Designing a minibinder against a 2'-5' RNA ligase family protein

The target is a 2'-5' RNA ligase family protein from Mucilaginibacter.

Target sequence: MLSENPVILTLKINDDAAAYFTELRKKHFPAERNYLDAHLTLFHHLPPNEPAILEVVKTVSLRQNPMVLQVMQVVSIGAGVAFKLQSEALLIMHKNLQQQWQEWLTPQDQQTLWPHITVQNKVDRQKAVGLQQELSKDFKPFEIQGLGLTIWEYLGGPWQKIETLNFDDQVLNQ

Starting binder sequence: MILGVKRYRYKEGFFKGREAEVIVVRNDETKEIRAFFYIEGEPEFDKILKIQDEEAAEAFLNQ

Co-folded model of the target and the binder:
Amino acid sequence: MLSENPVILTLKINDDAAAYFTELRKKHFPAERNYLDAHLTLFHHLPPNEPAILEVVKTVSLRQNPMVLQVMQVVSIGAGVAFKLQSEALLIMHKNLQQQWQEWLTPQDQQTLWPHITVQNKVDRQKAVGLQQELSKDFKPFEIQGLGLTIWEYLGGPWQKIETLNFDDQVLNQ
Amino acid sequence: MILGVKRYRYKEGFFKGREAEVIVVRNDETKEIRAFFYIEGEPEFDKILKIQDEEAAEAFLNQ
């Protein structure tokens, strides 16, 4: 039976970075709503049952070197806190995917990517302000790596992983 | 900085008929403005929209 659930695409990051952000998320995200590890979402609402999504993700991954991302700032997301990231390579890849999938994209997914990793959401504004201030106090930008793309099925809160496609570190030597 | 909060009801799409609490935030360093849509019962499928400037944010909040 075919799924009616949207498909989500995230950037796979290096294990140390994933552990760091996920530990913060476990600490600060309300436990009753925390279904997921920390993640960097690229597309929120891709169509279900579309073979071209997996096919494009595979092709893009085979042509993409691992990338560096800079973690630049601790930012408010209103009822929570995220880390804002910066990467020219990520924005270029995202724009390419937007162009290939433009007929399917929601208004949110049509916007220029705002790369971020959420560590707290769905809390009181004062709690969010407090955490933003705490994390910002001695914050210094640092690097993480983008290593692949992960495709998920949205299940109404939890996500179910469909597949992870790793980037290829030898693309430019071919 | 939070610029305002409002209620929003989706008129179409996946969330049609659902309501969200929308929080409009300006980043104090970059001055970029974004609306964060907090849908009851949906912890991870929030909608985030960039708003062009403070005039557009005020108009959005007063709808």

All structures and changes in binding described here are computed predictions, not measurements.

Round 1 makes P43L in the starting design, which serves as the reference, the best design so far. Binder P43 sits in a loop and rests against target R33, Y35 and G157. Predicted binding is about unchanged, and the reference stays. The leucine only grazes target K122, and binder F14 leaves target P6, H45 and Y154, while binder I23 gains contact with target R125. The proline's packing therefore seems dispensable in this setting.

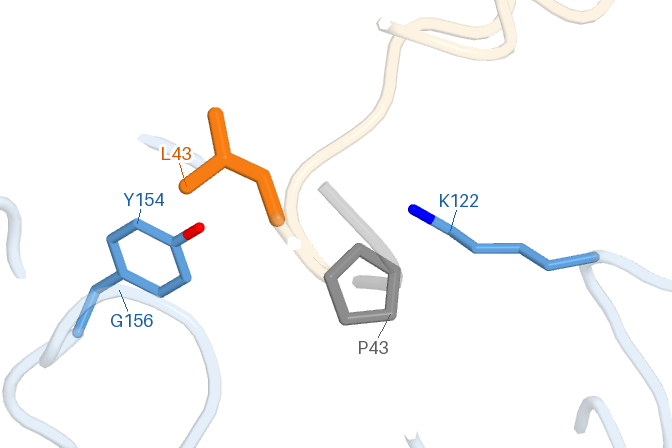
P43L near target K122, Y154 and G156, with the old binder laid onto the new pose, the old side chain gray, the new one orange and target residues blue. The close-ups each come from a single predicted structure, whose polar contacts are dashed; some don't hold up in repeat predictions, and the text doesn't count them.

Round 2 tests N27L in the binder's second strand, where the asparagine hydrogen-bonds to target Q73. The computed outcome is negative for binding, and the reference stays. Leucine packs against target W114 instead, and binder F14 loses target H45. A hydrocarbon side chain cannot hydrogen-bond, and the new packing probably fails to repay the lost link to Q73.

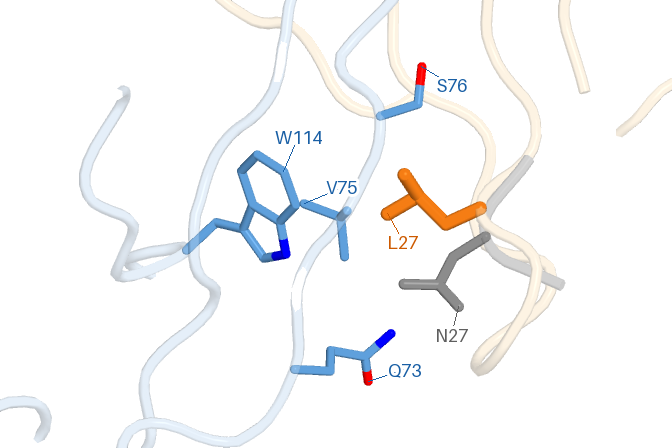
N27L with target Q73, V75, S76 and W114.

Round 3 introduces D46E at a binder loop residue whose backbone hydrogen-bonds to target Q108. Predicted recognition of the target is better, and this variant becomes the reference. The glutamate hydrogen-bonds to target N121, and binder E42 now packs against target Y154, although binder I39 gives up a backbone bond to target K122. Glutamate carries the same charge as aspartate on a side chain one carbon longer, which plausibly brings polar partners within reach.

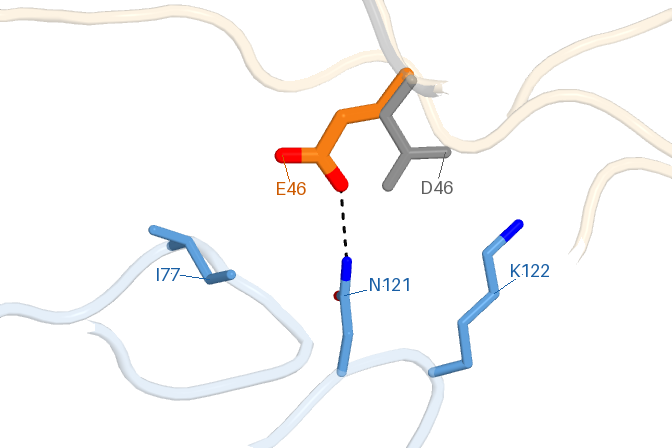
D46E with target I77, N121 and K122.

Round 4 combines F14W/V25Y/T30D/Y38L. Binder F14 lies against target P6, H45 and Y154, while V25 only brushes target S76, I77 and G78, and T30 brushes target Q73 and K84. Binder Y38, in the third strand, hydrogen-bonds to target N121 and the backbone of I77 and A79, and packs against A79, N121 and K122. By the prediction, this variant may well bind far less tightly than the reference, and it is set aside.

Binder W14 and Y25 both find packing partners, and D30 skims target W114, but L38 retains only target K122. Losing the tyrosine's hydrogen bonds is a likely cause, since leucine has neither its hydroxyl nor its reach, though the effects of the four substitutions cannot be separated.

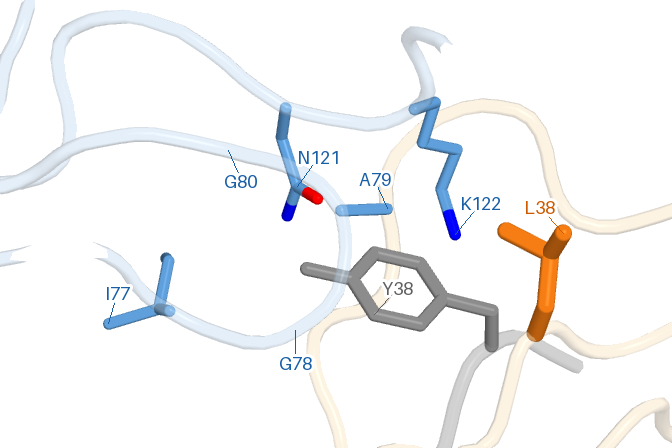
Y38L with target I77, G78, A79, G80, N121 and K122.

Round 5 makes E46H, replacing the binder glutamate that hydrogen-bonds to target N121. Given this substitution, the model expects diminished binding, so E46 stays. Histidine makes only glancing contact with target Q108 and Q111, and the binder shifts. Its Y38 loses target A79, and its R7 comes close to the like-charged target R125. A rigid, largely neutral ring seems a poor substitute for the flexible carboxylate.

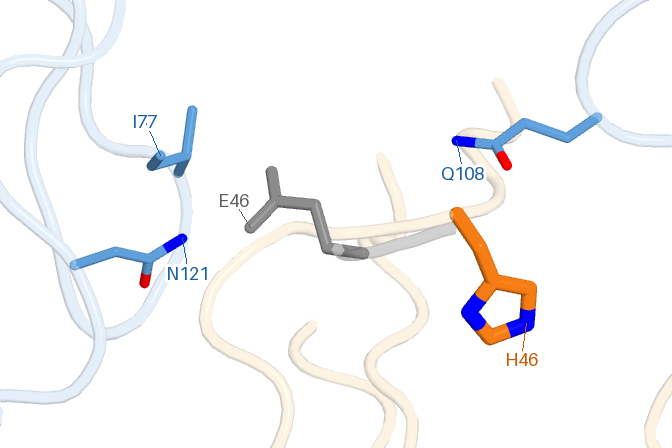
E46H with target I77, Q108 and N121.

Round 6 tries E29I in a binder loop, where the glutamate both hydrogen-bonds to and packs against target Q73. With this substitution, predicted binding goes down, and the reference stays. Isoleucine keeps the packing but cannot form the hydrogen bond. Farther away, binder Y38 loses its bond to the backbone of target A79, and other contacts rearrange, so the cost may not be purely local.

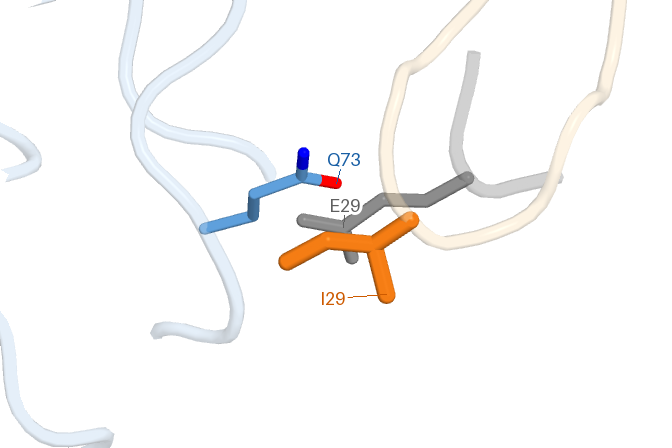
E29I with target Q73.

Round 7 combines I2Y/T30D/E32I/E46Y. Binder I2 packs against target R125, T30 lightly touches target Q73 and K84, E32 grazes target W114, and E46 bonds to target N121. Predicted binding is greatly weakened, and none of the substitutions is kept. The model cannot place this binder with confidence, so there are no new contacts to interpret. Replacing E46 with a ring echoes round 5, but any of the four changes could contribute.

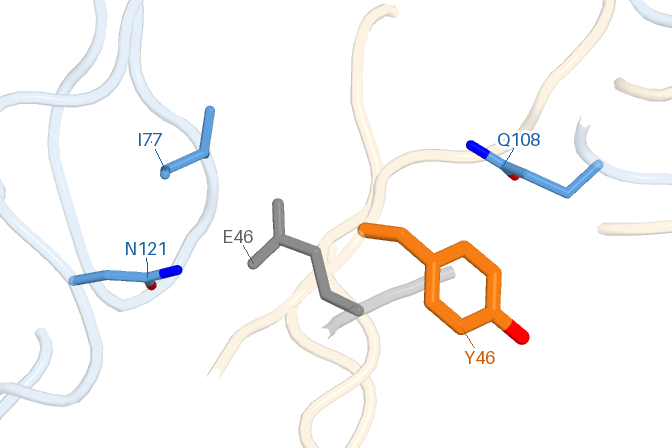
E46Y with target I77, Q108 and N121, the variant laid onto the earlier design's pose.

Round 8 makes I48L in the binder's fourth strand. The isoleucine packs against target W114, and its backbone hydrogen-bonds to target Q108 and Q111. The computed outcome is strongly negative for binding, and I48 stays. Leucine still reaches W114 and Q111, but the bond to Q108 disappears. In the preceding binder loop, E42 and F45 lose target Y154, and P43 loses target G157. Isoleucine branches next to the backbone and favors strand geometry, so its isomer may hold this whole segment less well.

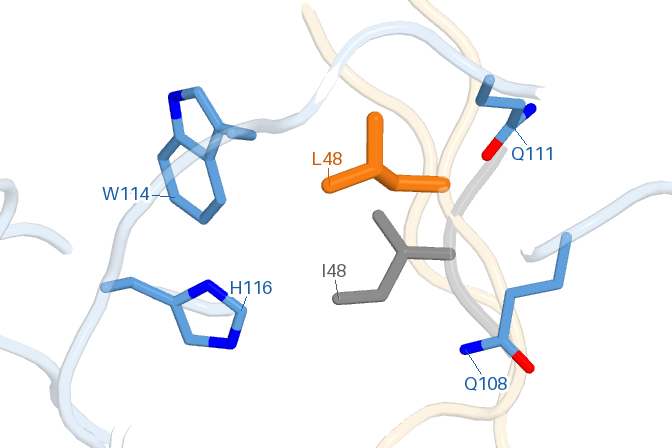
I48L with target Q108, Q111, W114 and H116.

Round 9 tests E29S, again replacing the binder glutamate that bonds to and lies against target Q73. Predicted recognition is poorer, and the reference stays. Serine preserves a hydrogen bond but loses the packing, the reverse of isoleucine in round 6. Together the two results suggest that, in this background, neither interaction alone matches what glutamate offers.

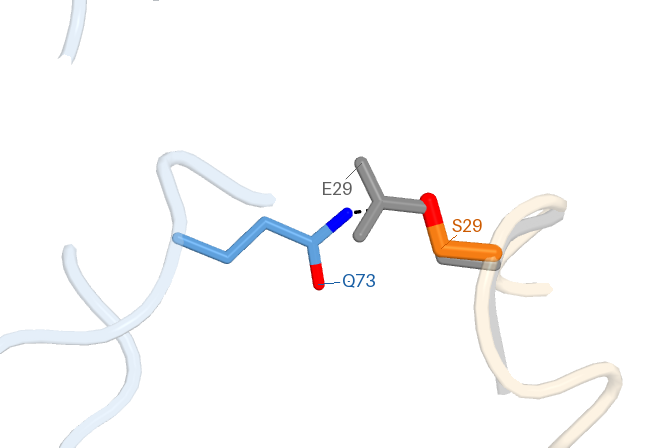
E29S with target Q73.

Round 10 combines N27D/E29I/P43T/K47L. Binder N27 and E29 both engage target Q73, P43 rests on target Y35 and G157, and K47 packs against target Q108. Taken together, the substitutions are predicted to bind the target more tightly, and all four enter the reference.

Binder D27 keeps a hydrogen bond to target Q73, with I29 packed alongside. Binder T43 lies against target R33 and Y35, and L47 against target Q108. The partners change little, so the contacts do not explain the gain, and no single substitution can claim it. E29I is unfavorable alone in round 6, which shows that a substitution rejected by itself can still belong to a better combination.

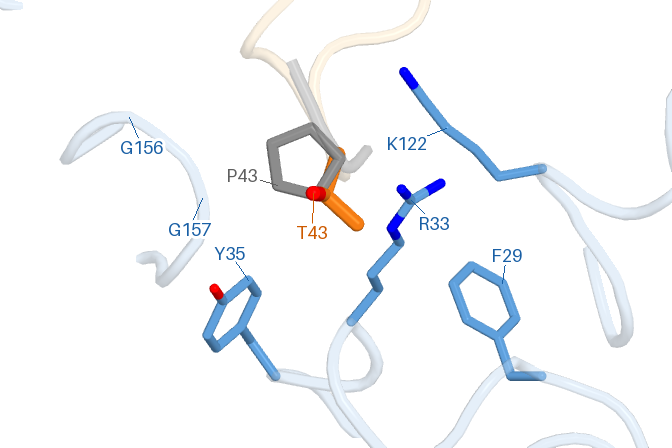
P43T with target F29, R33, Y35, K122, G156 and G157.

Round 11 makes F14L/I23V/I29L/K50E. Binder F14 packs against target P6, H45 and Y154, I23 against target G78, A79 and R125, and I29 against target Q73. The backbone of binder K50 bonds to target Q111. Given these changes, the model expects sharply diminished binding, and the reference stays. Binder L14 keeps only target H45, V23 keeps only target G78, and E50 has no lasting contact, while L29 still meets target Q73. Smaller hydrophobic side chains cover less surface, which probably adds to the cost of losing Q111.

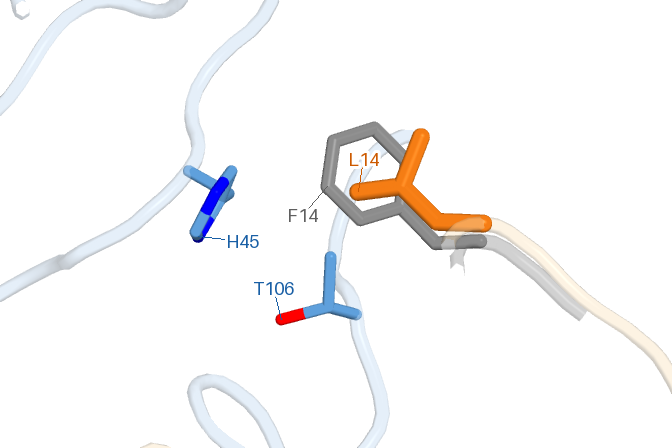
F14L with target H45 and T106, the old binder laid onto the new pose.

Round 12 introduces F36Y in the binder's third strand, where phenylalanine packs against target I77 and W114. With this substitution, predicted binding drops, so F36 stays. Tyrosine touches the same residues, and the contacts give no clear explanation. One possibility is that its hydroxyl enters a hydrophobic patch without finding a hydrogen-bond partner.

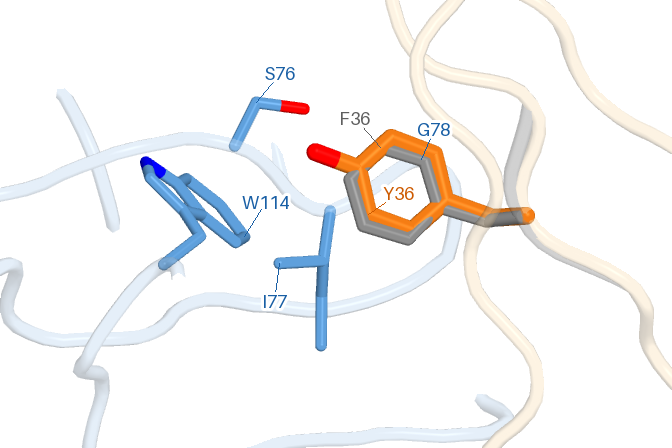
F36Y with target S76, I77, G78 and W114.

Round 13 makes Y10F in the binder's first strand, at a residue with no persistent target contact. Predicted binding improves, and the variant becomes the reference. Phenylalanine does not engage the target either, but binder F45 gains packing against target P6, and the backbone of binder I48 bonds to target Q108. The effect appears indirect, perhaps because removing the hydroxyl changes how the binder packs internally and presents these residues.

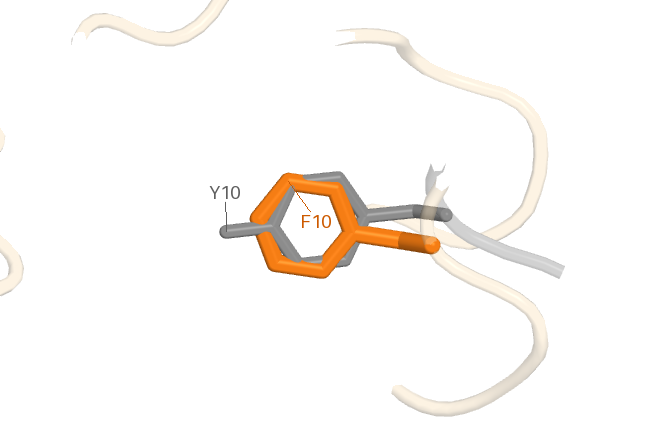
Y10F, with no target residue close enough to be drawn.

Round 14 tries I2Q, also in the binder's first strand, where isoleucine lies against target R125. The computed outcome is essentially flat, and the reference stays. Glutamine keeps the packing and adds a hydrogen bond to R125, but binder E21 loses its salt bridge to that arginine. One polar interaction may simply replace another.

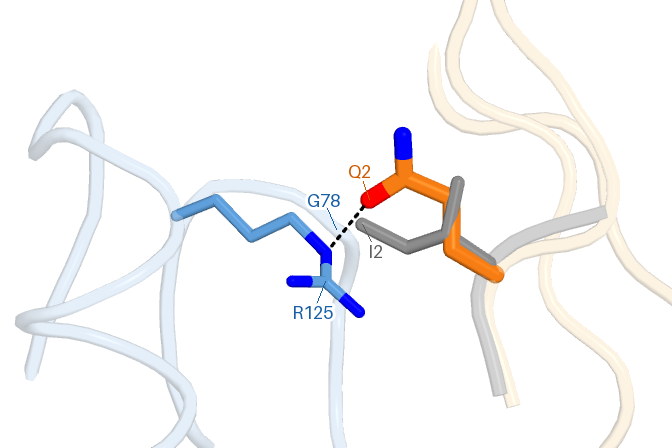
I2Q with target G78 and R125.

Round 15 tests I2T at the same binder position against target R125. Predicted recognition is about intact, and I2 is retained. The shorter threonine scarcely reaches the arginine. Since both glutamine and threonine are tolerated, close hydrophobic packing here seems to contribute little.

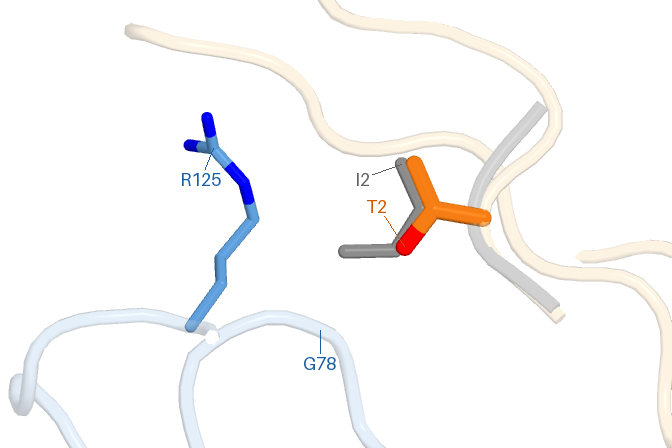
I2T with target G78 and R125.

Round 16 combines R34F/F36Y/E44L/L47K. Binder R34 packs against target W114, F36 against target I77 and W114, and L47 against target Q108. Binder E44 forms a salt bridge with target R25 and a hydrogen bond to the backbone of Y35. It also packs against target Y35, L36, G157 and W159, and bonds to W159 through its own backbone. The prediction is that this variant may well bind much less tightly, and it is set aside.

Binder L44 packs against target F29, Y35 and L36 but makes none of the polar interactions. Binder F34 still meets target W114, whereas Y36 loses it, K47 hardly touches target Q108, and D27 and I29 leave target Q73. The missing salt bridge is a plausible contributor, though F36Y is already unfavorable alone.

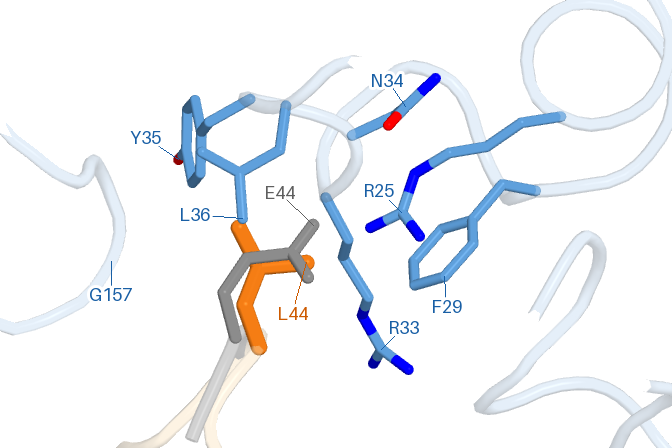
E44L with target R25, F29, R33, N34, Y35, L36 and G157.

Round 17 makes I2F/F14E/F36Y/L49I. Binder I2 touches target R125, F14 touches target P6 and H45, F36 touches target I77 and W114, and L49 touches target Q108. Given this set, the model expects weaker binding, and the reference stays. Binder F2, Y36 and I49 keep their partners, but E14 loses target P6. The salt bridge from binder E21 to target R125 and the backbone bond from binder E44 to target W159 also disappear. F36Y could account for the decline, and losing the ring at binder position 14 may contribute.

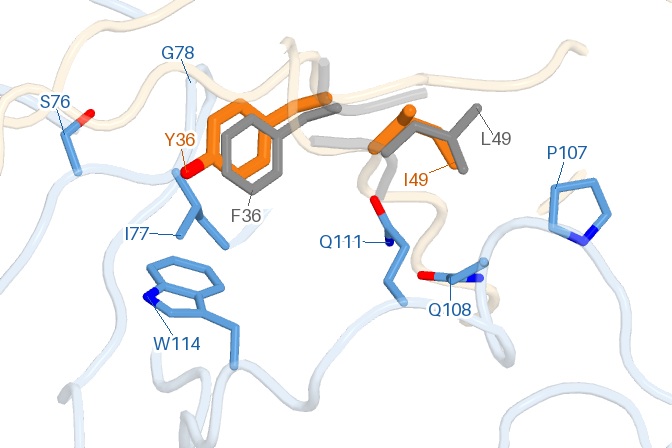
F36Y and L49I with target S76, I77, G78, P107, Q108, Q111 and W114.

Round 18 introduces K50R in the binder's fourth strand, where the backbone hydrogen-bonds to target Q111. With this substitution, predicted binding stays about level, and K50 is retained. Arginine preserves both the backbone bond and the positive charge, which probably explains the tolerance.

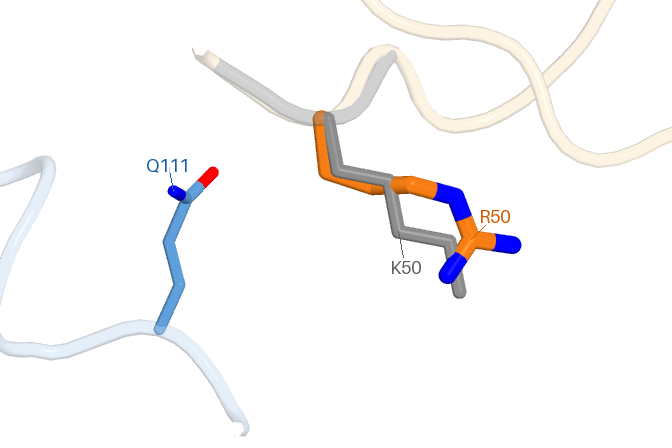
K50R with target Q111.

Round 19 combines I29E/T43P/E44D/L47I. Binder I29, T43 and L47 pack against target Q73, Y35 and Q108, respectively, while E44 pairs with target R25 and contacts Y35, L36, G157 and W159. Predicted binding is weakened, and the reference stays.

Binder D44 keeps the salt bridge, the packing against target L36 and the backbone bond to target W159, but loses target Y35 and G157. Binder I47 only skims target Q108, E29 packs against target Q73 without a hydrogen bond, and P43 adds target G157 and K122. The shorter acid at position 44 may supply the charge without filling the site, although it is not tested alone.

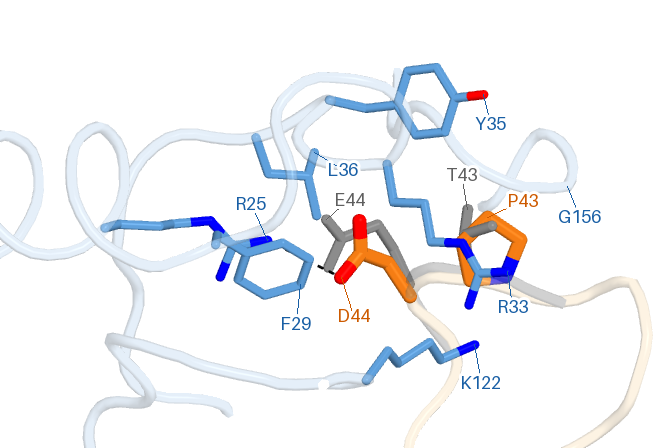
E44D and T43P with target R25, F29, R33, Y35, L36, K122 and G156.

The best design overall is the reference from round 13, which carries Y10F/N27D/E29I/P43T/D46E/K47L. It is predicted to bind far better than the starting design, and its interface is modelled with confidence.

Final binder sequence: MILGVKRYRFKEGFFKGREAEVIVVRDDITKEIRAFFYIEGETEFELILKIQDEEAAEAFLNQ

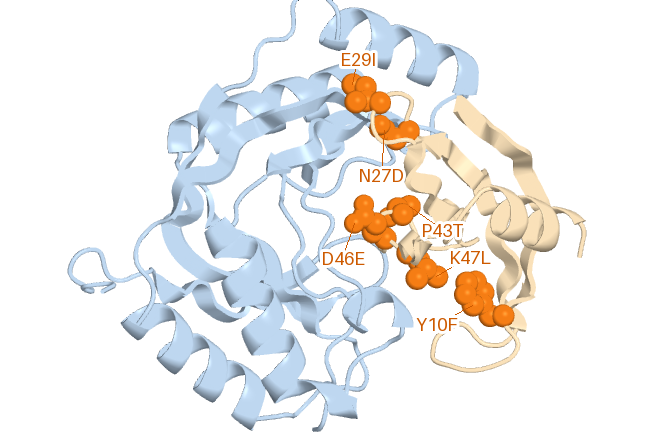
The whole final complex, with the target pale blue, the binder pale orange and the side chains that differ from the start shown as orange spheres.

Against this target, the predictions favor a binder whose loop and strand from E42 to K50 make much of the interface. Binder position 44 appears best served by a long acidic side chain that pairs with target R25 and lies along Y35 and L36, though it is varied only in combinations. Position 46 favors glutamate over aspartate or histidine. In the final model that glutamate bonds to target H44 and H116 instead of N121, so its reach may matter more than any fixed partner. Beside it, binder F45 packs against target P6, H44, H45 and Y154, and the fourth strand offers its backbone to target Q108 and Q111.

Around target I77 and W114, the predictions favor exact hydrophobic shapes, with phenylalanine at binder position 36 and isoleucine at 48. Tyrosine and leucine, respectively, are best avoided there despite their similarity. Target Q73 seems to need a hydrogen-bonding residue at binder position 27, while the choice at 29 depends on the background. Evidence from combined substitutions also supports keeping binder Y38 for its hydrogen bonds, F14 and I23 for their packing, and avoiding smaller residues at those sites. Binder position 2 accepts glutamine or threonine, position 50 accepts arginine, and phenylalanine is favored over tyrosine at position 10 even though it lies outside the interface.